Antibody Variants Against the Probable Ribonuclease FitB

A phenylalanine at the end of a helix, with charged residues on either side, marked the site studied here on the probable ribonuclease FitB from Micrococcales. The binder was an antibody Fv, made of a VH and a VL chain. All structures and binding effects described here were computed, and none was measured.

Target sequence: MSASGLLLDSDVLAEIRKATPDPKVVAFLRRRAYKHLYISVLSVGELKGLYPYPETDRWIAELLDRFADHIINVDARVSLEWTGRSAPRGIHSHGRKDAEPLPTAALEGLMAASAQAHDLEIVSSKAEVYRSWGVPAVNPWIED

Starting binder: VH: QVQLQESGPGLVKPSETLSLTCTVSGFSINLYYLHWVRQAPGKGLEWLGVINTIVGEIYNTPFTSRLTISVDTSKNQFSLKLSSVTAADTAVYYCARGAVKTGDHWGQGTLVTVSS VL: EIVLTQSPDFQSVTPKEKVTITCRASQSVRSYLHWYQQKPDQSPKLLIKHASTLVSGIPSRFSGSGSGTDFTLTINSLEAEDAATYYCQQSNSYPYTFGQGTKLEIK

Predicted starting complex, target first:
């Protein structure tokens, strides 16, 4: 794999926050200790919304500090890679009867565009979804 | 508010184990990279190794057989043990925290002298 | 292992002058090159991270530039308090390495 680093999805960040993270996820990250780790502003916003508890603000502040120079913003570079899509290339969103709601599909597309624009591999339990968007992805709960 | 402080004996006999503890405050020890760096008198900085509780320990090549870095999260401490020391291990030892795999906050340093 | 070579080893400088220190890496470290200042009997202090990003609280007279193998730390108007030893450090690859240091003195 020639990607320049790993883009950790919100589910992975939530996992490593736990007192006892899943050993498979920990082992996955340990085998890749030589790689640079990145997070997206999209994941930060998602974690804030998913965990509406007072202690979450401190945790978010530490994530932003820990990853300061490795936070992927949704800037023009990412937006141009995304091209406004709500579905992978070659799949028309209007033709998908059981497609994800537009906000979810758009967020997945923006995450995929972020990885593509920065030459990153996504680490997520939703690896198959991101692969369908054409981006390298790996699920640390089931893959080596 | 971020603070790191080294502690341990300042004198160690040759062939024994050098043992140091870094006590930290003001941050979650689990999120950051935790480094040990040393500096022999009048010399430059030498990186010894790093620990992060998720990604594990990585040691500088000359030290892989005699260096151990460990974390005690309940005490907000991480530690260095360097076995089989010689006079060449005489140095000021620093602990440091790194958000981006660099030392953005450092302890004050502690001199360890290896002498008979 | 990536060797970092600094130039010069030592420089005596008049206050208010511009100082340039270079760091050359034996292979590309991309932008994962950082600069530290160390005053006598003190711990190192991070000045510049990722080649050119000034750390919060560091005076703006300090700046960094470069990528790949050639990097420069610049002090645009030297102050007496800047007398110190300066180190570059790379975090592109394990093991992390430091340059040999550049000592600045005030004339």

Numbering ran sequentially along each chain and followed no antibody scheme. On the target, the phenylalanine was F67, flanked by D65, R66, A68, D69 and H70, and a second stretch supplied A33, Y34, H36, L37 and Y38. Binder residues are marked VH or VL. Each mutant was made from, and compared with, the best design so far, called the parent.

1. The first mutant combined Y to W at VH position 32 (CDR-H1), I to M at VH position 58 (CDR-H2) and Y to K at VL position 32 (CDR-L1). The parent could not be placed reliably on the target, so the old residues had no assignable contacts. Of note, these substitutions weakened predicted affinity, and the parent was kept. The mutant's placement was also uncertain, leaving no structural explanation.

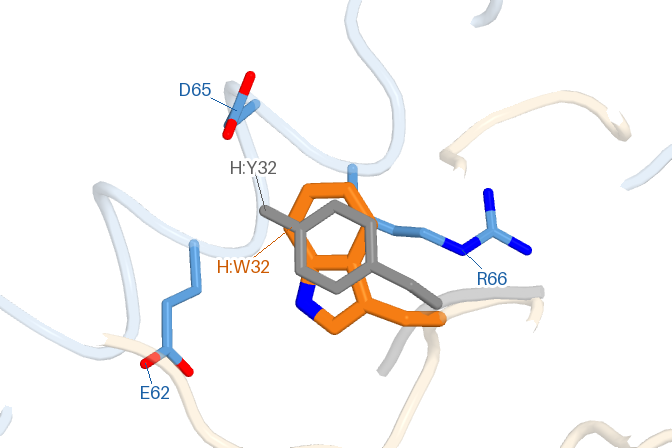
Y to W at VH position 32, with the old side chain in gray, the new one in orange and target E62, D65 and R66 in blue. The close-ups each come from a single predicted structure, whose polar contacts are dashed; only those that persist from model to model count as bonds in the text.

2. Next came Y to W at VH position 33 (CDR-H1), where the tyrosine likewise had no known partners. Here the substitution raised modelled binding greatly, and the mutant became the parent. The binder now took a defined position, with VH W33 resting against target L37 and F67. The broader indole ring probably covered this hydrophobic patch better than tyrosine could, anchoring the complex.

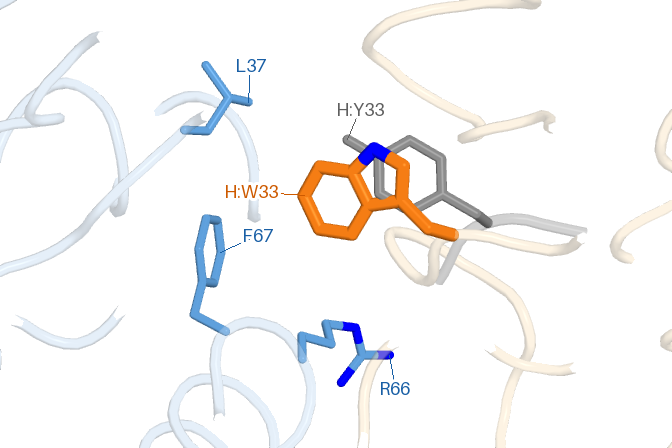
Y to W at VH position 33, with target L37, R66 and F67.

3. Y to L at VL position 32 (CDR-L1) replaced a tyrosine that hydrogen-bonded to target Y38. The substitution was expected to weaken binding severely and was discarded. No dependable model of the complex remained. Leucine lacks both the hydroxyl and the flat ring, and the ring may have mattered more beside the target's aromatic H36 and Y38.

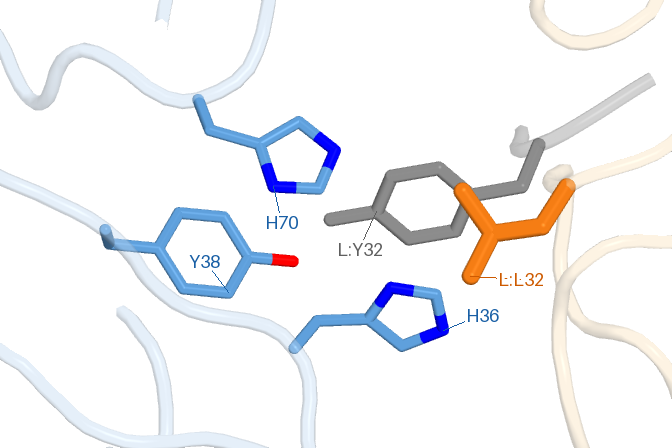
Y to L at VL position 32, with target H36, Y38 and H70.

4. K to Y at VL position 49 changed a framework lysine that lay against target D69 and formed a salt bridge with it. This substitution in the binder was expected to lower affinity sharply, so the parent stood. The mutant had no settled binding geometry. A neutral ring cannot supply the charge that pairs with a carboxylate, which suggested that this framework residue was a working part of the interface.

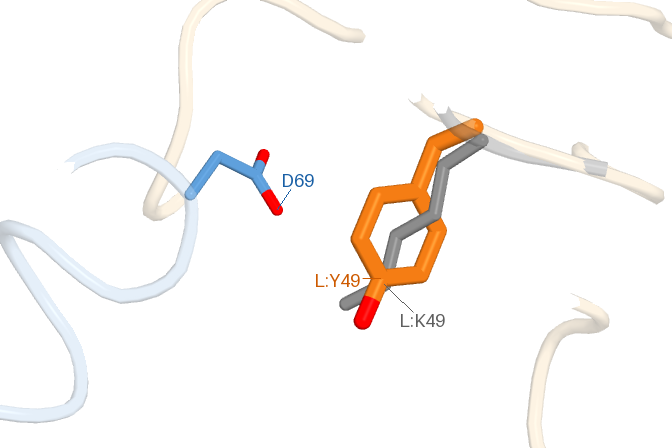
K to Y at VL position 49, overlaid on the parent's pose, with target D69.

5. This mutant carried R to Y at VL position 30 (CDR-L1), K to Q at VL position 49 (framework) and N to V at VL position 92 (CDR-L3). The arginine had hydrogen-bonded to target S4, the lysine had paired with target D69, and the asparagine had made a backbone hydrogen bond to target H36. For this set, predicted affinity was far weaker, and nothing was carried forward. The binder could no longer be positioned with confidence. Losing the salt bridge again was a plausible cause, although the substitutions could not be judged separately.

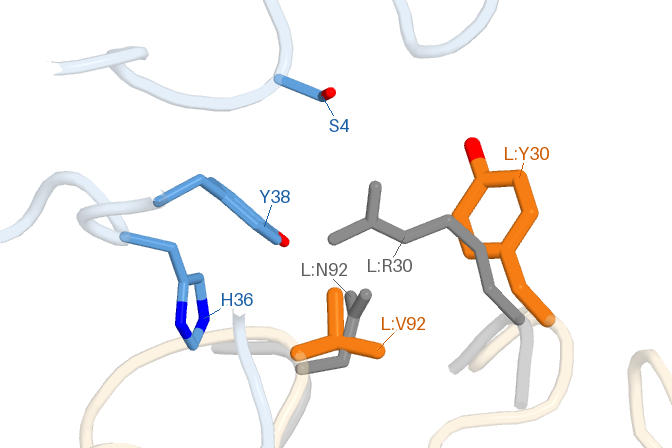
R to Y at VL position 30 and N to V at VL position 92, overlaid on the parent's pose, with target S4, H36 and Y38.

6. K to S at VH position 101 (CDR-H3) shortened a residue that had no lasting contact with the target. Here the substitution raised computed binding, giving a new parent. The serine made no consistent contact either, so contacts did not explain the gain. Possibly the loop fitted more easily without a long, charged side chain.

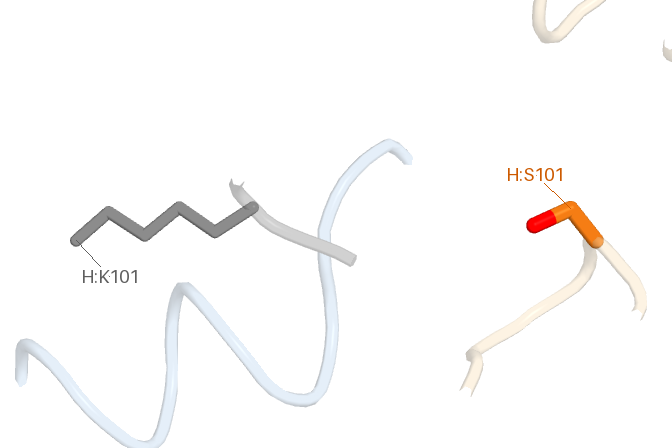
K to S at VH position 101, with the earlier binder overlaid on the mutant's pose and no target residue near enough to draw.

7. N to K at VH position 30 (CDR-H1) came with R to I at VH position 97 (CDR-H3) and Y to T at VL position 96 (CDR-L3). The asparagine had made a backbone hydrogen bond to target R66, the arginine had formed a salt bridge with target D65, and the tyrosine had grazed target H36. The combination was expected to weaken binding greatly and was dropped. No trustworthy pose emerged. Removing the charged partner of target D65 or bringing a lysine near the positive target R66 could each have contributed, as could losing the VL ring.

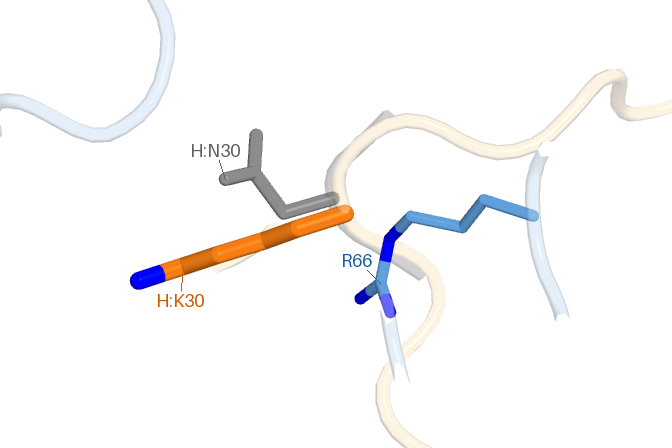
N to K at VH position 30, overlaid on the parent's pose, with target R66.

8. The next mutant joined L to G at VH position 31 (CDR-H1), V to P at VH position 100 (CDR-H3) and Y to F at VL position 32 (CDR-L1). On the target, the leucine had leaned on R66, the valine on H70, and the tyrosine on H36 while hydrogen-bonding to Y38. These substitutions in the binder were expected to raise affinity, and all passed into the parent. VH P100 reached target F67 as well as H70, VL F32 stayed against target H36, and VH G31 only brushed target R66. VH S101 and T102 gained hydrogen bonds to target H70 and D69 respectively, while VH S28 and N30 lost their backbone bonds to target R66. Proline may have stiffened CDR-H3 in a useful shape, but its share was not isolated. The hydroxyl at VL position 32 appeared dispensable.

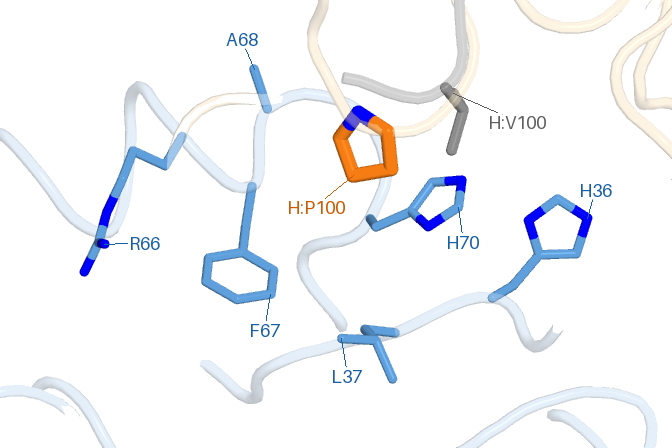
V to P at VH position 100, with target H36, L37, R66, F67, A68 and H70.

9. Y to K at VL position 94 (CDR-L3) replaced a ring that sat against target Y34. As for this substitution, it weakened predicted affinity, and the tyrosine stayed. The lysine made only glancing contact with target A33, Y34 and K35. A flexible chain was probably a poor replacement for aromatic packing, and its charge may have been unwelcome near target K35.

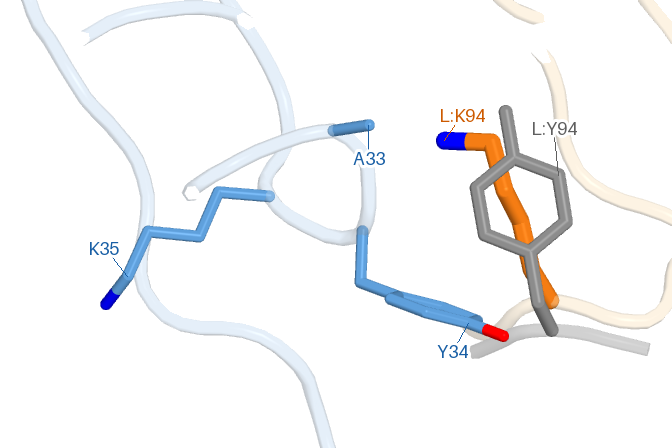
Y to K at VL position 94, with target A33, Y34 and K35.

10. P to S at VH position 100 (CDR-H3) was paired with Y to L at VL position 94 (CDR-L3). The proline had contacted target F67 and H70, and the tyrosine target Y34. Here the pair lowered modelled binding steeply, and the parent was retained. The mutant's position on the target became uncertain. Giving up ring packing in both chains at once may have been the cause, with the share of each unknown.

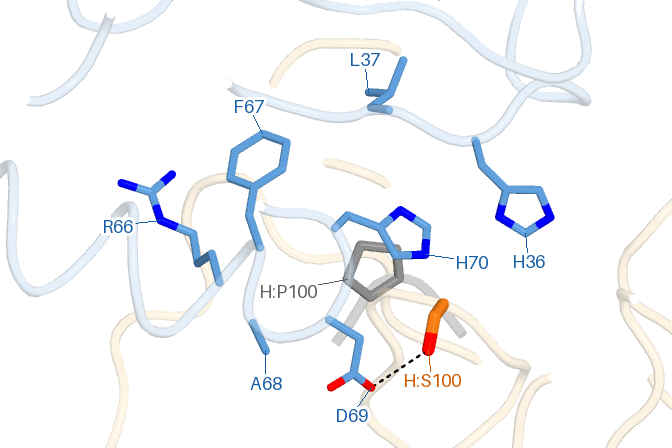
P to S at VH position 100, with target H36, L37 and R66 through H70.

11. S to T at VH position 101 and G to I at VH position 103 both lay in CDR-H3. The serine had hydrogen-bonded to target H70, whereas the glycine had no regular target partner. The pair was expected to improve binding, and this mutant became the parent. VH T101 kept the hydrogen bond and added packing against target H36 and H70, while VH I103 made no persistent target contact. Hydrogen bonds from VH T102 to target D69 and from VL R30 to target S4 disappeared. Threonine's extra methyl group plausibly filled space by the histidines, though isoleucine might have helped by shaping the loop.

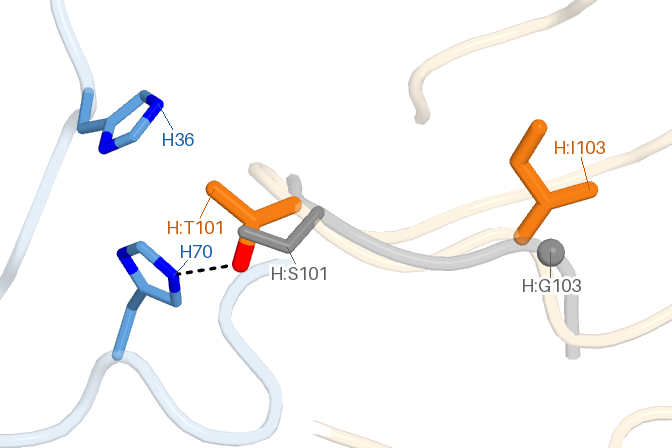
S to T at VH position 101 and G to I at VH position 103, with target H36 and H70.

12. This mutant had T to S at VH position 101 (CDR-H3), F to L at VL position 32 (CDR-L1) and N to Y at VL position 92 (CDR-L3). Each old residue had engaged target H36, and the threonine had also held target H70. These substitutions in the binder were expected to lower affinity and were not kept. VH S101 still held target H70 and gained a backbone hydrogen bond to target D69, but VL L32 merely skimmed target H70, as VL Y92 did target H36. Elsewhere, VH T102 hydrogen-bonded to target D69, VL R30 formed a salt bridge with target D119, and VL K49 lost its packing against target D69. The new polar contacts apparently did not compensate for the looser fit around target H36.

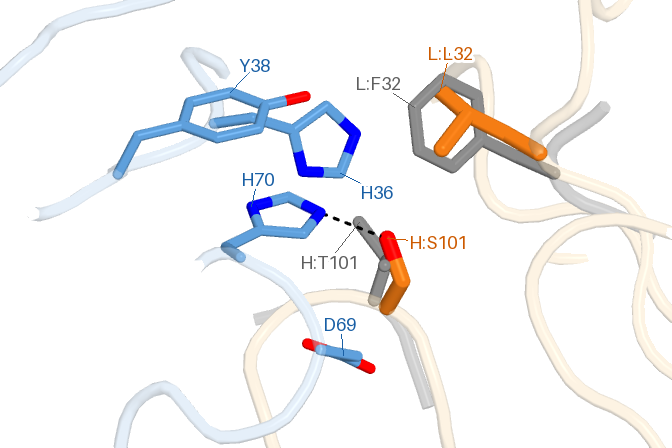
T to S at VH position 101 and F to L at VL position 32, with target H36, Y38, D69 and H70.

13. N to Y at VH position 30 (CDR-H1) accompanied S to D at VL position 91 (CDR-L3). The asparagine had lightly touched target R66, and the serine had made a backbone hydrogen bond to target H36. For this pair, predicted affinity was weaker, so the parent remained. VH Y30 hydrogen-bonded to the backbone of target I16 and VL D91 preserved the bond to target H36, but VH A99 lost its packing against target A68. The cost of partly burying an aspartate, or a shift caused by the bulkier tyrosine, might have explained the decline.

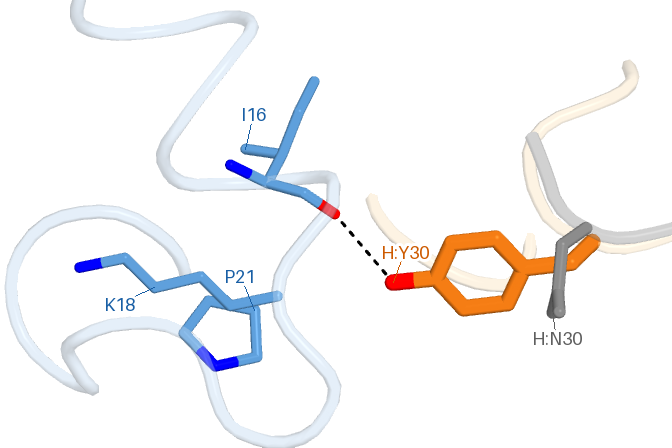
N to Y at VH position 30, with target I16, K18 and P21.

14. N to D at VH position 30 (CDR-H1) put a negative charge on the residue that grazed target R66. Here the substitution kept computed binding roughly steady, and the parent was not replaced. The aspartate's contact with target R66 was just as faint, and no salt bridge appeared. Opposite charges probably gained little at such a loose edge of the interface.

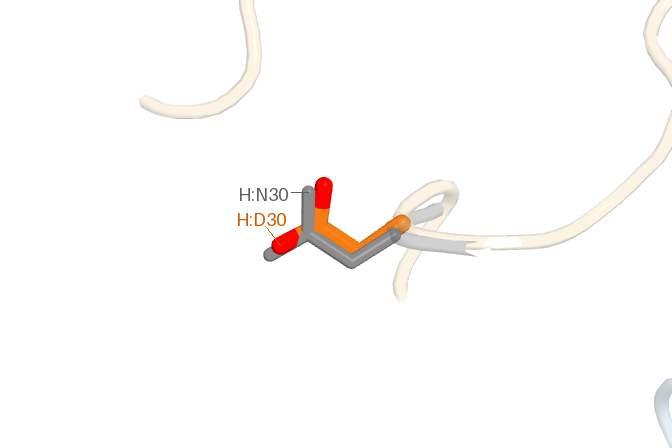
N to D at VH position 30, with no target residue near enough to draw.

The best design overall was mutant 11, which had a confidently modelled interface and was predicted to bind far better than the start. It differed from the start in carrying VH G31, W33, P100, T101 and I103, and VL F32.

Final binder: VH: QVQLQESGPGLVKPSETLSLTCTVSGFSINGYWLHWVRQAPGKGLEWLGVINTIVGEIYNTPFTSRLTISVDTSKNQFSLKLSSVTAADTAVYYCARGAPTTIDHWGQGTLVTVSS VL: EIVLTQSPDFQSVTPKEKVTITCRASQSVRSFLHWYQQKPDQSPKLLIKHASTLVSGIPSRFSGSGSGTDFTLTINSLEAEDAATYYCQQSNSYPYTFGQGTKLEIK

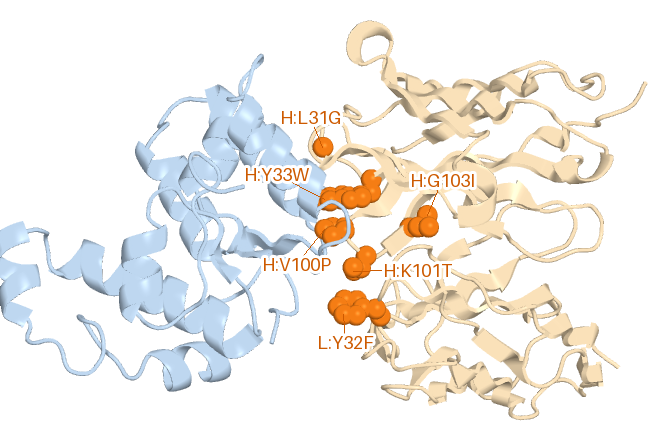
The whole final complex, with the target in pale blue, the binder in pale orange and side chains that differ from the start as orange spheres.

The predictions favored ring packing at the center of this site. The clearest case was tryptophan at VH position 33, against target L37 and F67. Aromatic side chains were also preferred at VL position 32, against target H36, and at VL position 94, against target Y34. In CDR-H3, proline at VH position 100 and threonine at VH position 101 fitted around target F67, H70 and H36, although each arrived with other substitutions.

Around that center, the models favored positive partners for the target's aspartates: lysine at VL position 49 for D69 and, on less direct evidence, arginine at VH position 97 for D65. Further support came from VH Y32 against target D65 and R66, hydrophobic contacts by VH I54, I58 and A99, and backbone hydrogen bonds from VH T53 to target R30 and from VL S91 and N92 to target H36.

The predictions disfavored removing those positive charges, exchanging the VL rings for leucine or lysine, and keeping a lysine at VH position 101. Where packing around target H36 was traded against additional polar contacts elsewhere, they favored the packing.